# Fitting a nanobody to a Clostridium PTS IIB subunit

A surface that mixes leucines with charged and polar groups poses a double problem: a binder has to cover the greasy parts without stranding groups that would rather face water. The target here, the IIB subunit of a Clostridium PTS sugar transporter, offered such a site, mostly on helices. All structures and outcomes were computed, and none was measured in the laboratory.

Target sequence: MKILFICCAGMSSSLVVKKLEDYIDTLKSSNTTNLNLTIEAIPLDKFRNVKDDYDIILLAPQIAYKLKEFKKLISDKNKSIPVSIIKGLDYGLLRVDNILSSALLLIKESKELNSKVF

Starting nanobody: EVQLVESGGGQVETGGSLRLSCQASGSLSSYVLLAWFRQRPGKEREFVATIGLLSGSTTYGSSVKGRFTISRDNAKSTVYLQMNSLKPEDTAVYYCYALDIEDESWGQGTQVTVSS

Computed backbone of the complex, before any changes:
């Protein structure tokens, strides 16, 4: 499972990514899991193309205006990777549990909602 | 696997209060999030409340905000839903939900019935 984080360049982006990676490592230890969960972070101005190996793309709130453009890029590549904007409050307060839980829920929904009956 | 055991459901009059409990197997620190969902008669399951297990941040569905409070007790591996000012439209089966990095788990559900 791979998460792509796209941001404006800066120290805030590095801090969010570092804390999120540390949190994931803590969860892997607590759950005794073999889950391969990784994060790749790139700044918007260095983004070239969507790779086939991402399960979700997270946009920093500062680049939320790009949401439509990213969804079009994915659709033009005949992919169905979910794209979501990180909530500004979660980003600013470094609530990496909220960032991670939102991403995990969207990945699960995109893989499989229509086959479950409730 | 994760086991979630709900309790505290029942019948109560309009304006009354109930407290739901959800005891999780293992430590709460192994989960990313605990949440409450509900399914009202004839409707799809809907979000009620969640608590982030690192930050402690809480989020509520718009129909319950200000009336319901989610909380936790890490020592008991338990999450609570305090429901105040109950209305007939709060009548539902309430489900505990847990998310870790691999999987999700649902409780069996507990019935809440609010009489007018």
């Amino acid at each position: 499972m791979k998460i792509l984080f796209i941001c404006c360049a800066g120290m805030s982006s590095s801090l969010v990514v570092k804390k999120l990676e540390d949190y994931i490592d803590t969860l892997k230890s607590s759950n005794t899991t073999n889950l391969n969960l990784t994060i790749e972070a790139i700044p918007l101005d260095k983004f070239r193309n969507v790779k086939d190996d991402y399960d979700i793309i997270l946009l920093a709130p500062q680049i939320a205006y790009k949401l439509k453009e990213f969804k079009k890029l994915i659709s033009d590549k005949n992919k169905s990777i979910p794209v979501s904007i990180i909530k500004g409050l979660d980003y600013g307060l470094l609530r990496v549990d909220n960032i991670l839980s939102s991403a995990l829920l969207l990945i699960k929904e995109s893989k499989e909602l229509n086959s479950k009956v409730f | 696997e994760v086991q979630l055991v709900e309790s505290g459901g029942g019948q109560v009059e309009t304006g009354g209060s109930l407290r739901l409990s959800c005891q999780a197997s293992g430590s709460l620190s192994s989960y990313v999030l605990l949440a409450w969902f509900r399914q009202r008669p004839g409707k799809e399951r809907e979000f009620v409340a969640t608590i982030g297990l690192l930050s402690g941040s809480t989020t509520y569905g718009s129909s319950v905000k200000g009336r319901f409070t989610i909380s936790r007790d890490n020592a008991k591996s338990t999450v609570y839903l305090q429901m105040n000012s109950l209305k007939p439209e709060d009548t539902a089966v309430y489900y505990c939900y847990a998310l870790d990095i691999e999987d999700e788990s649902w409780g069996q559900g507990t019935q809440v019935t609010v009489s007018s």

At the outset, the nanobody's CDR1 loop lay across target Leu27, Leu100 and Ser101. CDR2 met the target's polar stretch of Arg95, Asp97 and Asn98, while CDR3 covered more leucines and reached the target loop carrying Thr33.

## The helical face and its polar neighbours

The first candidate combined Val32Ile in CDR1 with Ile101Leu in CDR3, and computed binding went up. Like valine, Ile32 sat against target Leu27, Asp97, Leu100 and Ser101, perhaps filling the space better with its extra carbon. Leu101 kept target Leu27 and Lys28 but left Leu35 and Leu37. Binder Asp103 gained a salt bridge to target Lys108, while binder Leu99 lost that lysine and target Leu104. Both replacements were carried forward, their separate contributions unknown.

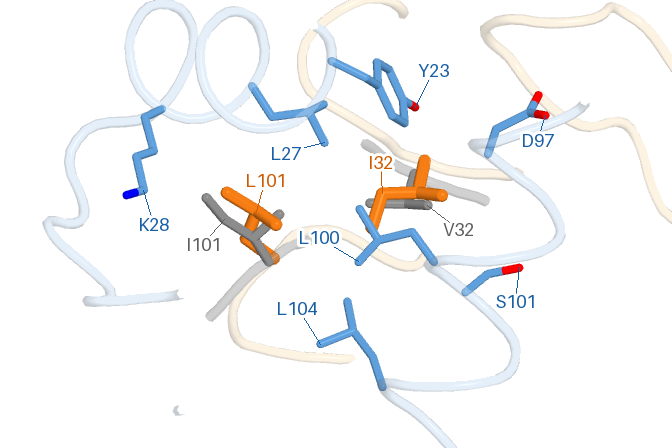
Val32Ile and Ile101Leu near target Leu27, Lys28 and Leu100, with old side chains gray, new ones orange and target residues blue. In every panel, a dashed line is a polar contact in that particular model; only those that persist from model to model count as bonds in the text.

Ser29Asn, Ser30Ala, Tyr31Ile and Leu33Ile, all in CDR1, scored far below the best design so far. Binder Ser30 had made a backbone hydrogen bond to target Asn31, Leu33 had rested on target Ser101, and the other two had only grazed the surface. The candidate could not be placed reliably, leaving the cause unclear.

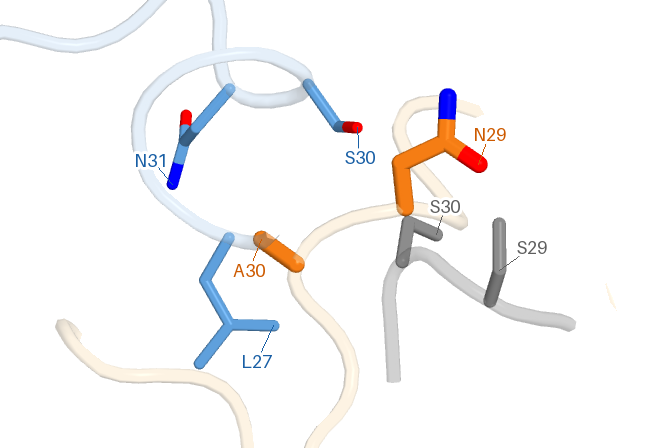
Ser30Ala and Ser29Asn beside target Leu27, Ser30 and Asn31.

With Leu53Phe and Leu54Met in CDR2 and Asp100Glu and Leu101Tyr in CDR3, the modelled interaction got much weaker. The backbone at binder positions 53 and 54 had bonded to target Asp97, and Leu54 had leaned on target Tyr23. Two new rings may have crowded the interface, though no dependable structure emerged.

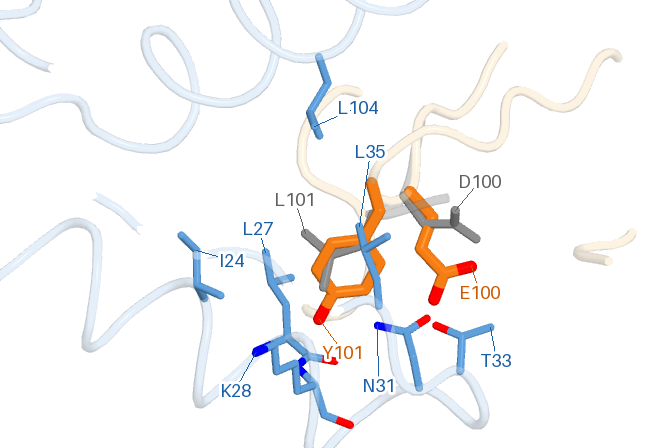
Leu101Tyr and Asp100Glu laid onto the earlier pose, near target Leu27, Lys28 and Asn31.

Pairing Ile32Ala with Gly52Ser in CDR2 had a strongly negative predicted effect. The binding geometry became uncertain. Alanine would cover less of target Leu27 and Leu100 than isoleucine had, while serine added a side chain where glycine had just brushed target Asp97 and Asn98.

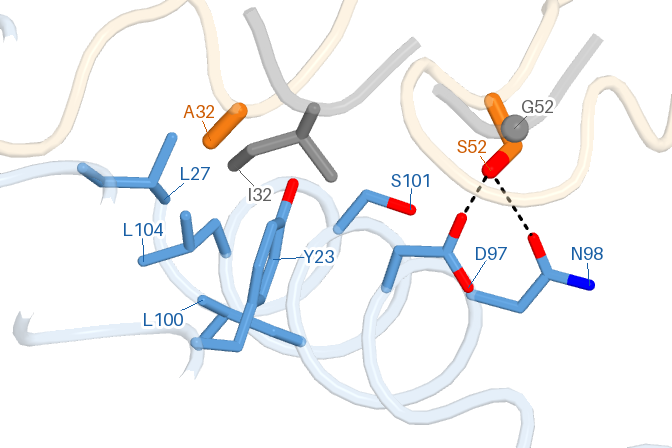
Ile32Ala and Gly52Ser with target Leu27, Asp97, Asn98 and Leu100.

Leu54Arg, Ser55Arg, Ser57Trp and Asp100Asn sent computed binding sharply down. Both CDR2 serines had nestled against target Arg95, with Ser55 hydrogen-bonding to target Asp97 and Ser57 to target Asn98. No clear arrangement replaced this one; added bulk and positive charge beside an arginine were plausible causes.

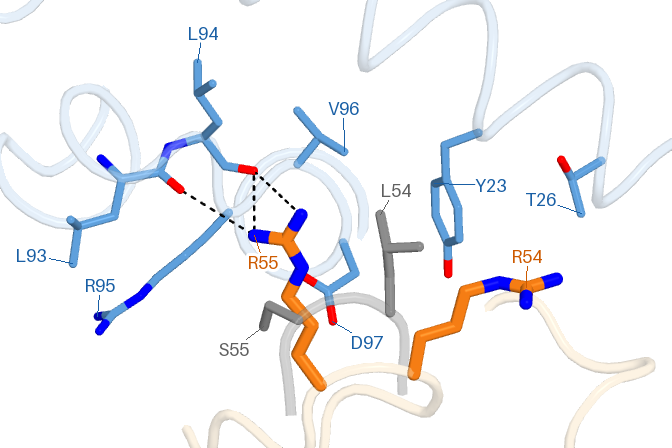
Ser55Arg and Leu54Arg near target Tyr23, Arg95 and Asp97.

## Around target Leu27

The candidate carrying Ser55Asn and Leu101Phe was far inferior by the score. Its placement was unresolved. Asparagine, though polar, may have been too long to reproduce serine's bond to target Asp97, or the rigid ring may have fitted poorly against target Leu27 and Lys28.

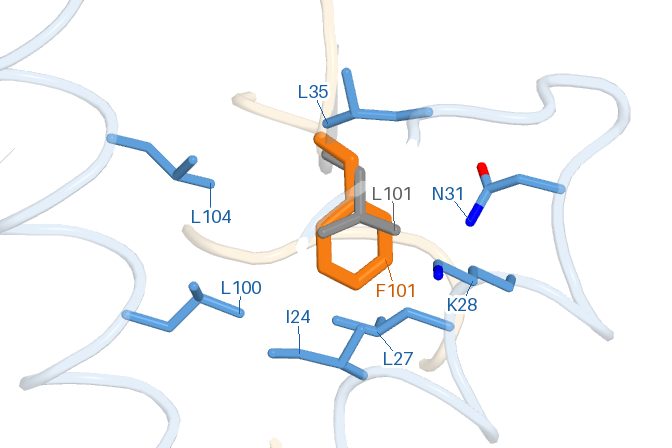
Leu101Phe superimposed on the earlier pose, among target Leu27, Lys28 and Leu35.

Tyr31Ala with Leu101Glu made the modelled interaction much weaker. Tyr31 had only skimmed target Tyr23 and Leu27, whereas Leu101 had pressed against that leucine. No trustworthy complex was found, but a carboxylate would be costly to bury there.

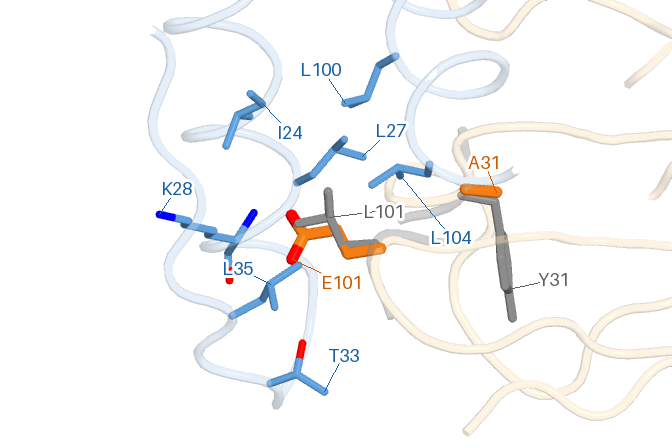
Leu101Glu and Tyr31Ala on the earlier pose, with target Leu27, Lys28 and Leu35.

Computed binding dropped steeply with Ile32Asn and Leu101Ala. Both old side chains had covered target Leu27. Making one polar and shortening the other probably eroded that shared hydrophobic contact, although the new geometry was too uncertain to tell.

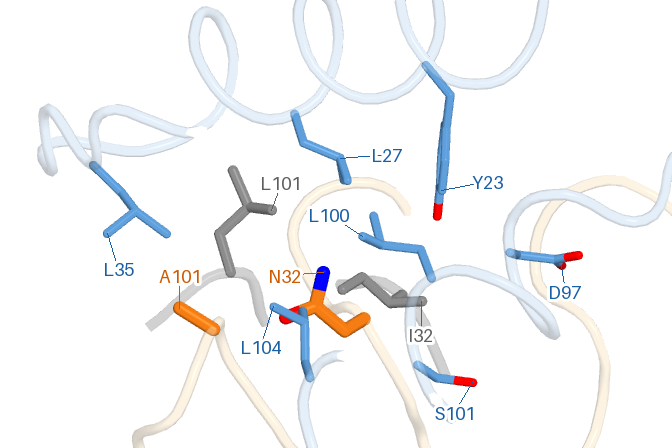
Ile32Asn and Leu101Ala overlaid on the earlier pose, around target Leu27 and Leu100.

Tyr31Leu and Leu34Val, both in CDR1, scored above the best design so far. Leu31 grazed target Tyr23 and Leu27 as tyrosine had, position 34 had no lasting target contact before or after, and binder Asp103 lost its salt bridge to target Lys108. The contacts did not explain the gain, which may have come from the loop's own shape. Both replacements were kept.

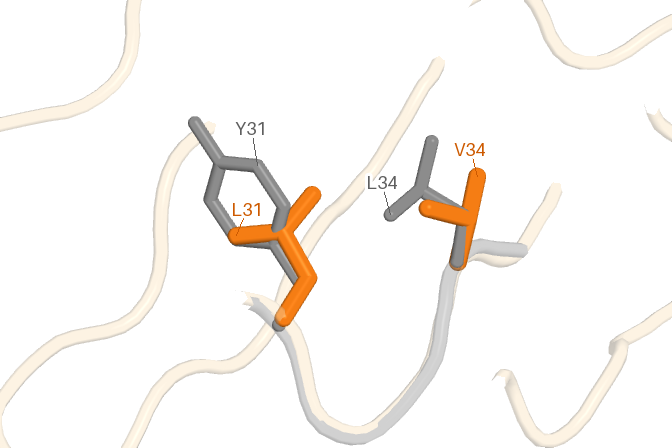
Tyr31Leu and Leu34Val, with no target residue near enough to draw.

## The target stretch from Arg95 to Leu105

For Ser29Asn, Ser55Glu, Leu99Pro and Asp100Ser, the predicted effect was strongly negative. Glutamate brought a like charge to a position that had bonded to target Asp97. Proline, which restricts the backbone, replaced a CDR3 leucine lying on target Ser101 and Leu105. Either could explain why no convincing complex formed.

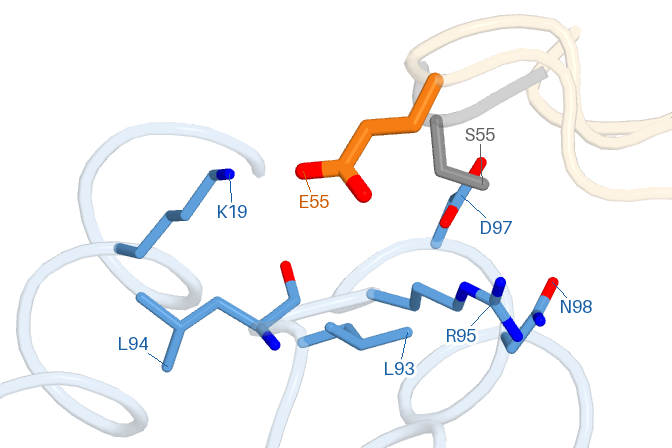
Ser55Glu placed on the earlier pose, beside target Arg95, Asp97 and Asn98.

Leu31Glu, Leu33Val, Ser55Ala and Leu101Ala together scored far below the best design so far. They removed the serine hydroxyl next to target Asp97 and trimmed side chains that had met target Ser101 and Leu27. These losses may have added up, and the binder's position became doubtful.

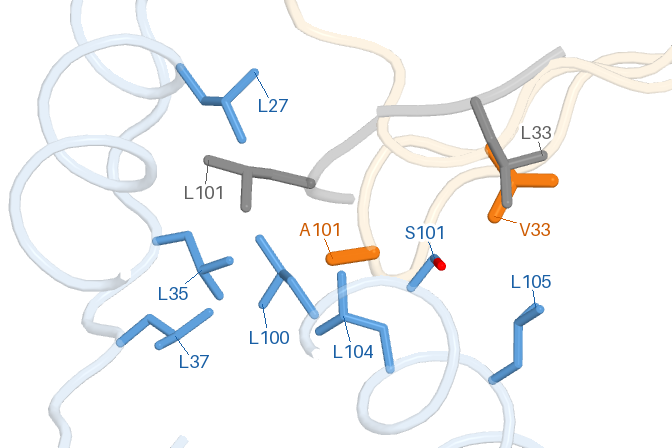
Leu101Ala and Leu33Val mapped onto the earlier pose, near target Leu27 and Ser101.

Under Ser55Leu and Leu99Trp, the modelled interaction weakened greatly. Leucine's side chain could offer target Asp97 no hydrogen bond, and tryptophan may have been too large for the old seat on target Ser101 and Leu105. There was no reliable structure to distinguish these explanations.

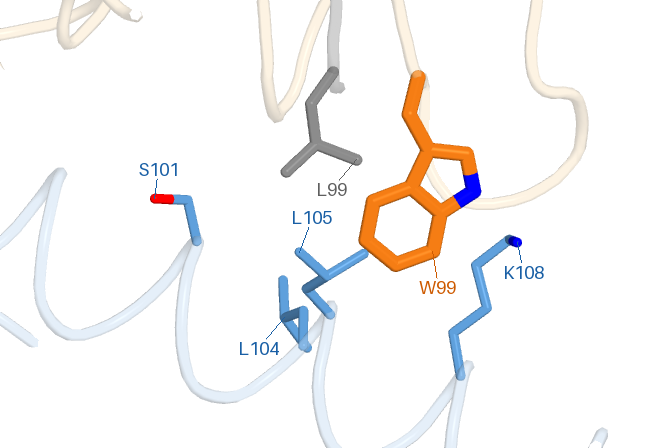
Leu99Trp with target Ser101, Leu104, Leu105 and Lys108.

A candidate with Leu33Tyr, Gly52Asn, Asp100Asn and Leu101Asp was greatly inferior by the score. It enlarged residues that had faced target Ser101 and Asp97 and put a charge where leucine had covered target Leu27. Its orientation was unsettled, with crowding and lost hydrophobic contact both possible.

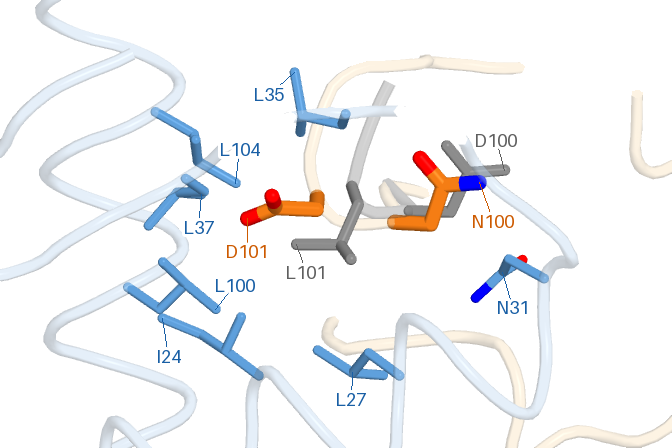
Leu101Asp and Asp100Asn set on the earlier pose, near target Leu27, Asn31 and Leu104.

## The rims at target Asn31, Thr33 and Asn98

Ser30Tyr plus Leu99Gln took computed binding far down. Binder Ser30 had touched the target's own Ser30 and made a backbone bond to target Asn31. A bulky ring might have disturbed that approach, while glutamine would suit target Leu105 less well than leucine. The new contacts could not be established.

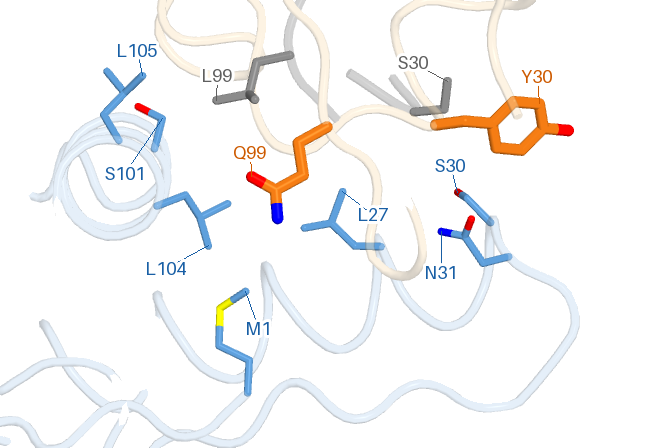
Binder Ser30Tyr and Leu99Gln with target Ser30, Asn31, Ser101 and Leu105.

The CDR2 pair Leu53Phe and Ser57Lys had a large negative predicted effect. Leu53 had engaged target Asp97 through its backbone, and Ser57 had bonded to target Asn98. No firm placement emerged; lysine may have broken the latter bond and repelled target Arg95, or phenylalanine may have shifted the loop.

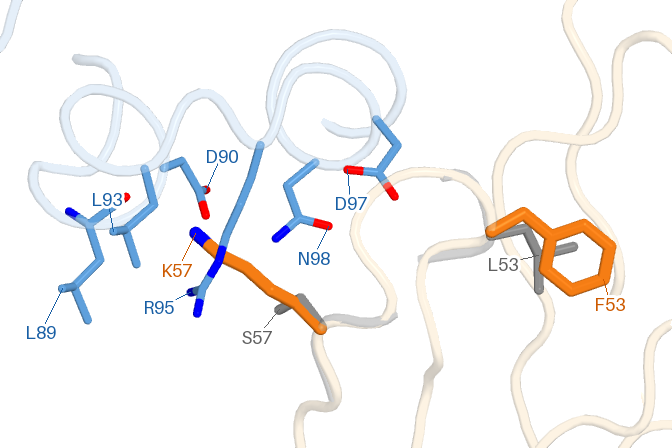
Ser57Lys and Leu53Phe laid over the earlier pose, near target Arg95, Asp97 and Asn98.

With Leu33Ile, Leu53Ile, Asp100Met and Glu102Asp, the modelled interaction got stronger. Ile33 retained the contact with target Ser101, Ile53 kept the backbone bond to target Asp97, and Met100, like aspartate, only brushed target Asn31 and Leu104. In CDR3, Asp102 preserved glutamate's hydrogen bond to target Thr33 and also settled against Thr33 and Leu35, while binder Leu101 regained target Leu35. The shorter acid may have drawn the loops together, but its effect was not isolated. All four replacements were carried forward.

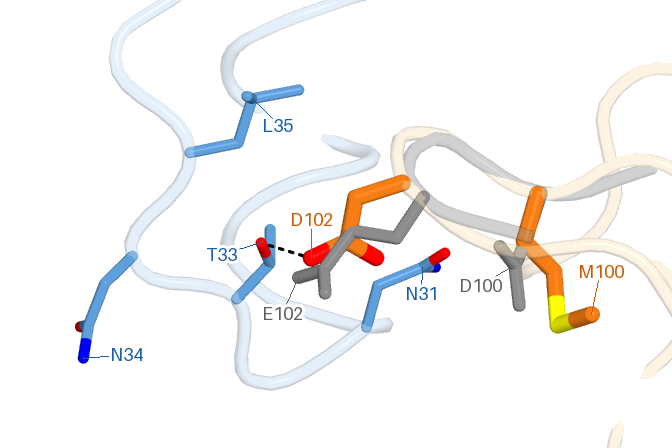
Glu102Asp and Asp100Met beside target Asn31, Thr33 and Leu35.

Ser30Gly with Leu31Phe scored about level with the best design so far. Glycine kept the backbone bond to target Asn31, which needed no side chain, and Phe31 skimmed target Tyr23 as leucine had. Binder Leu101 lost its contact with target Leu35. Neither replacement was adopted.

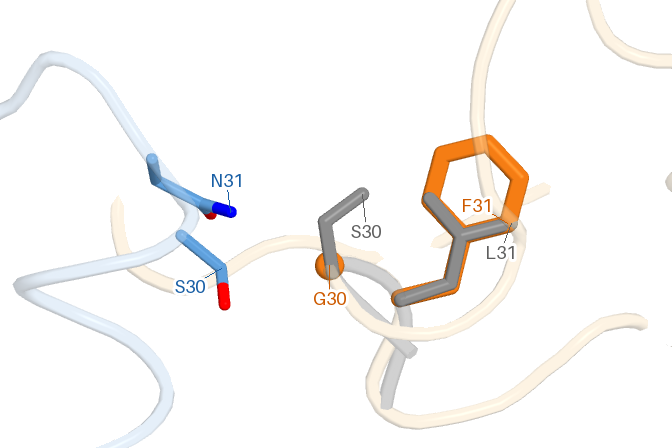
Binder Ser30Gly and Leu31Phe near target Ser30 and Asn31.

## The whole interface

The best design overall carried Tyr31Leu, Val32Ile, Leu33Ile, Leu34Val, Leu53Ile, Asp100Met, Ile101Leu and Glu102Asp. It scored far above the start, with a confidently predicted interface.

Final nanobody: EVQLVESGGGQVETGGSLRLSCQASGSLSSLIIVAWFRQRPGKEREFVATIGILSGSTTYGSSVKGRFTISRDNAKSTVYLQMNSLKPEDTAVYYCYALMLDDESWGQGTQVTVSS

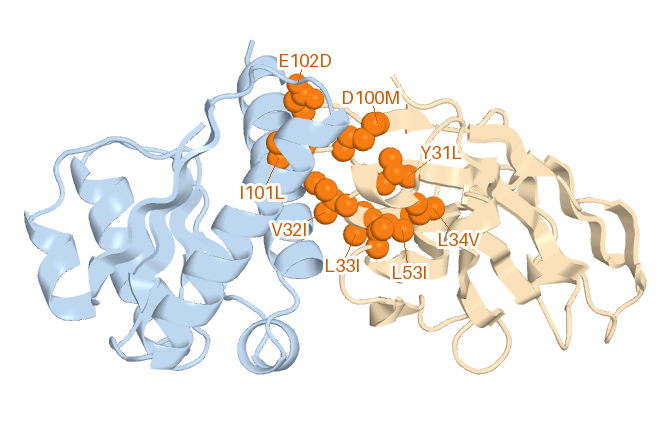
The final complex, with the target pale blue, the binder pale orange and side chains that differ from the start as orange spheres.

Every candidate changed several residues, so preferences at single positions remained inferences. Leu33Ile, for example, appeared in both a large predicted loss and a gain.

On the hydrophobic face, the predictions favored medium-sized aliphatic side chains: binder Ile32 and Leu101 around target Leu27, binder Ile33 on target Ser101, and binder Leu99 on target Leu104 and Leu105. At the polar stretch, they favored small serines at binder positions 55 and 57, glycine at 52, and backbone bonds from 53 to 55 to target Asp97, with Leu54 covering target Tyr23. At the edges, binder Asp102 bonded to target Thr33, and binder Glu104 formed a salt bridge with target Lys108. Binder positions 30 and 31 tolerated some variety.

The predictions disfavored candidates that put alanine or asparagine at binder position 32, alanine, acids or rings at 101, or proline, tryptophan or glutamine at 99. They likewise disfavored those that replaced Ser55 or brought bulk or charge into CDR2 beside target Arg95 and Asp97.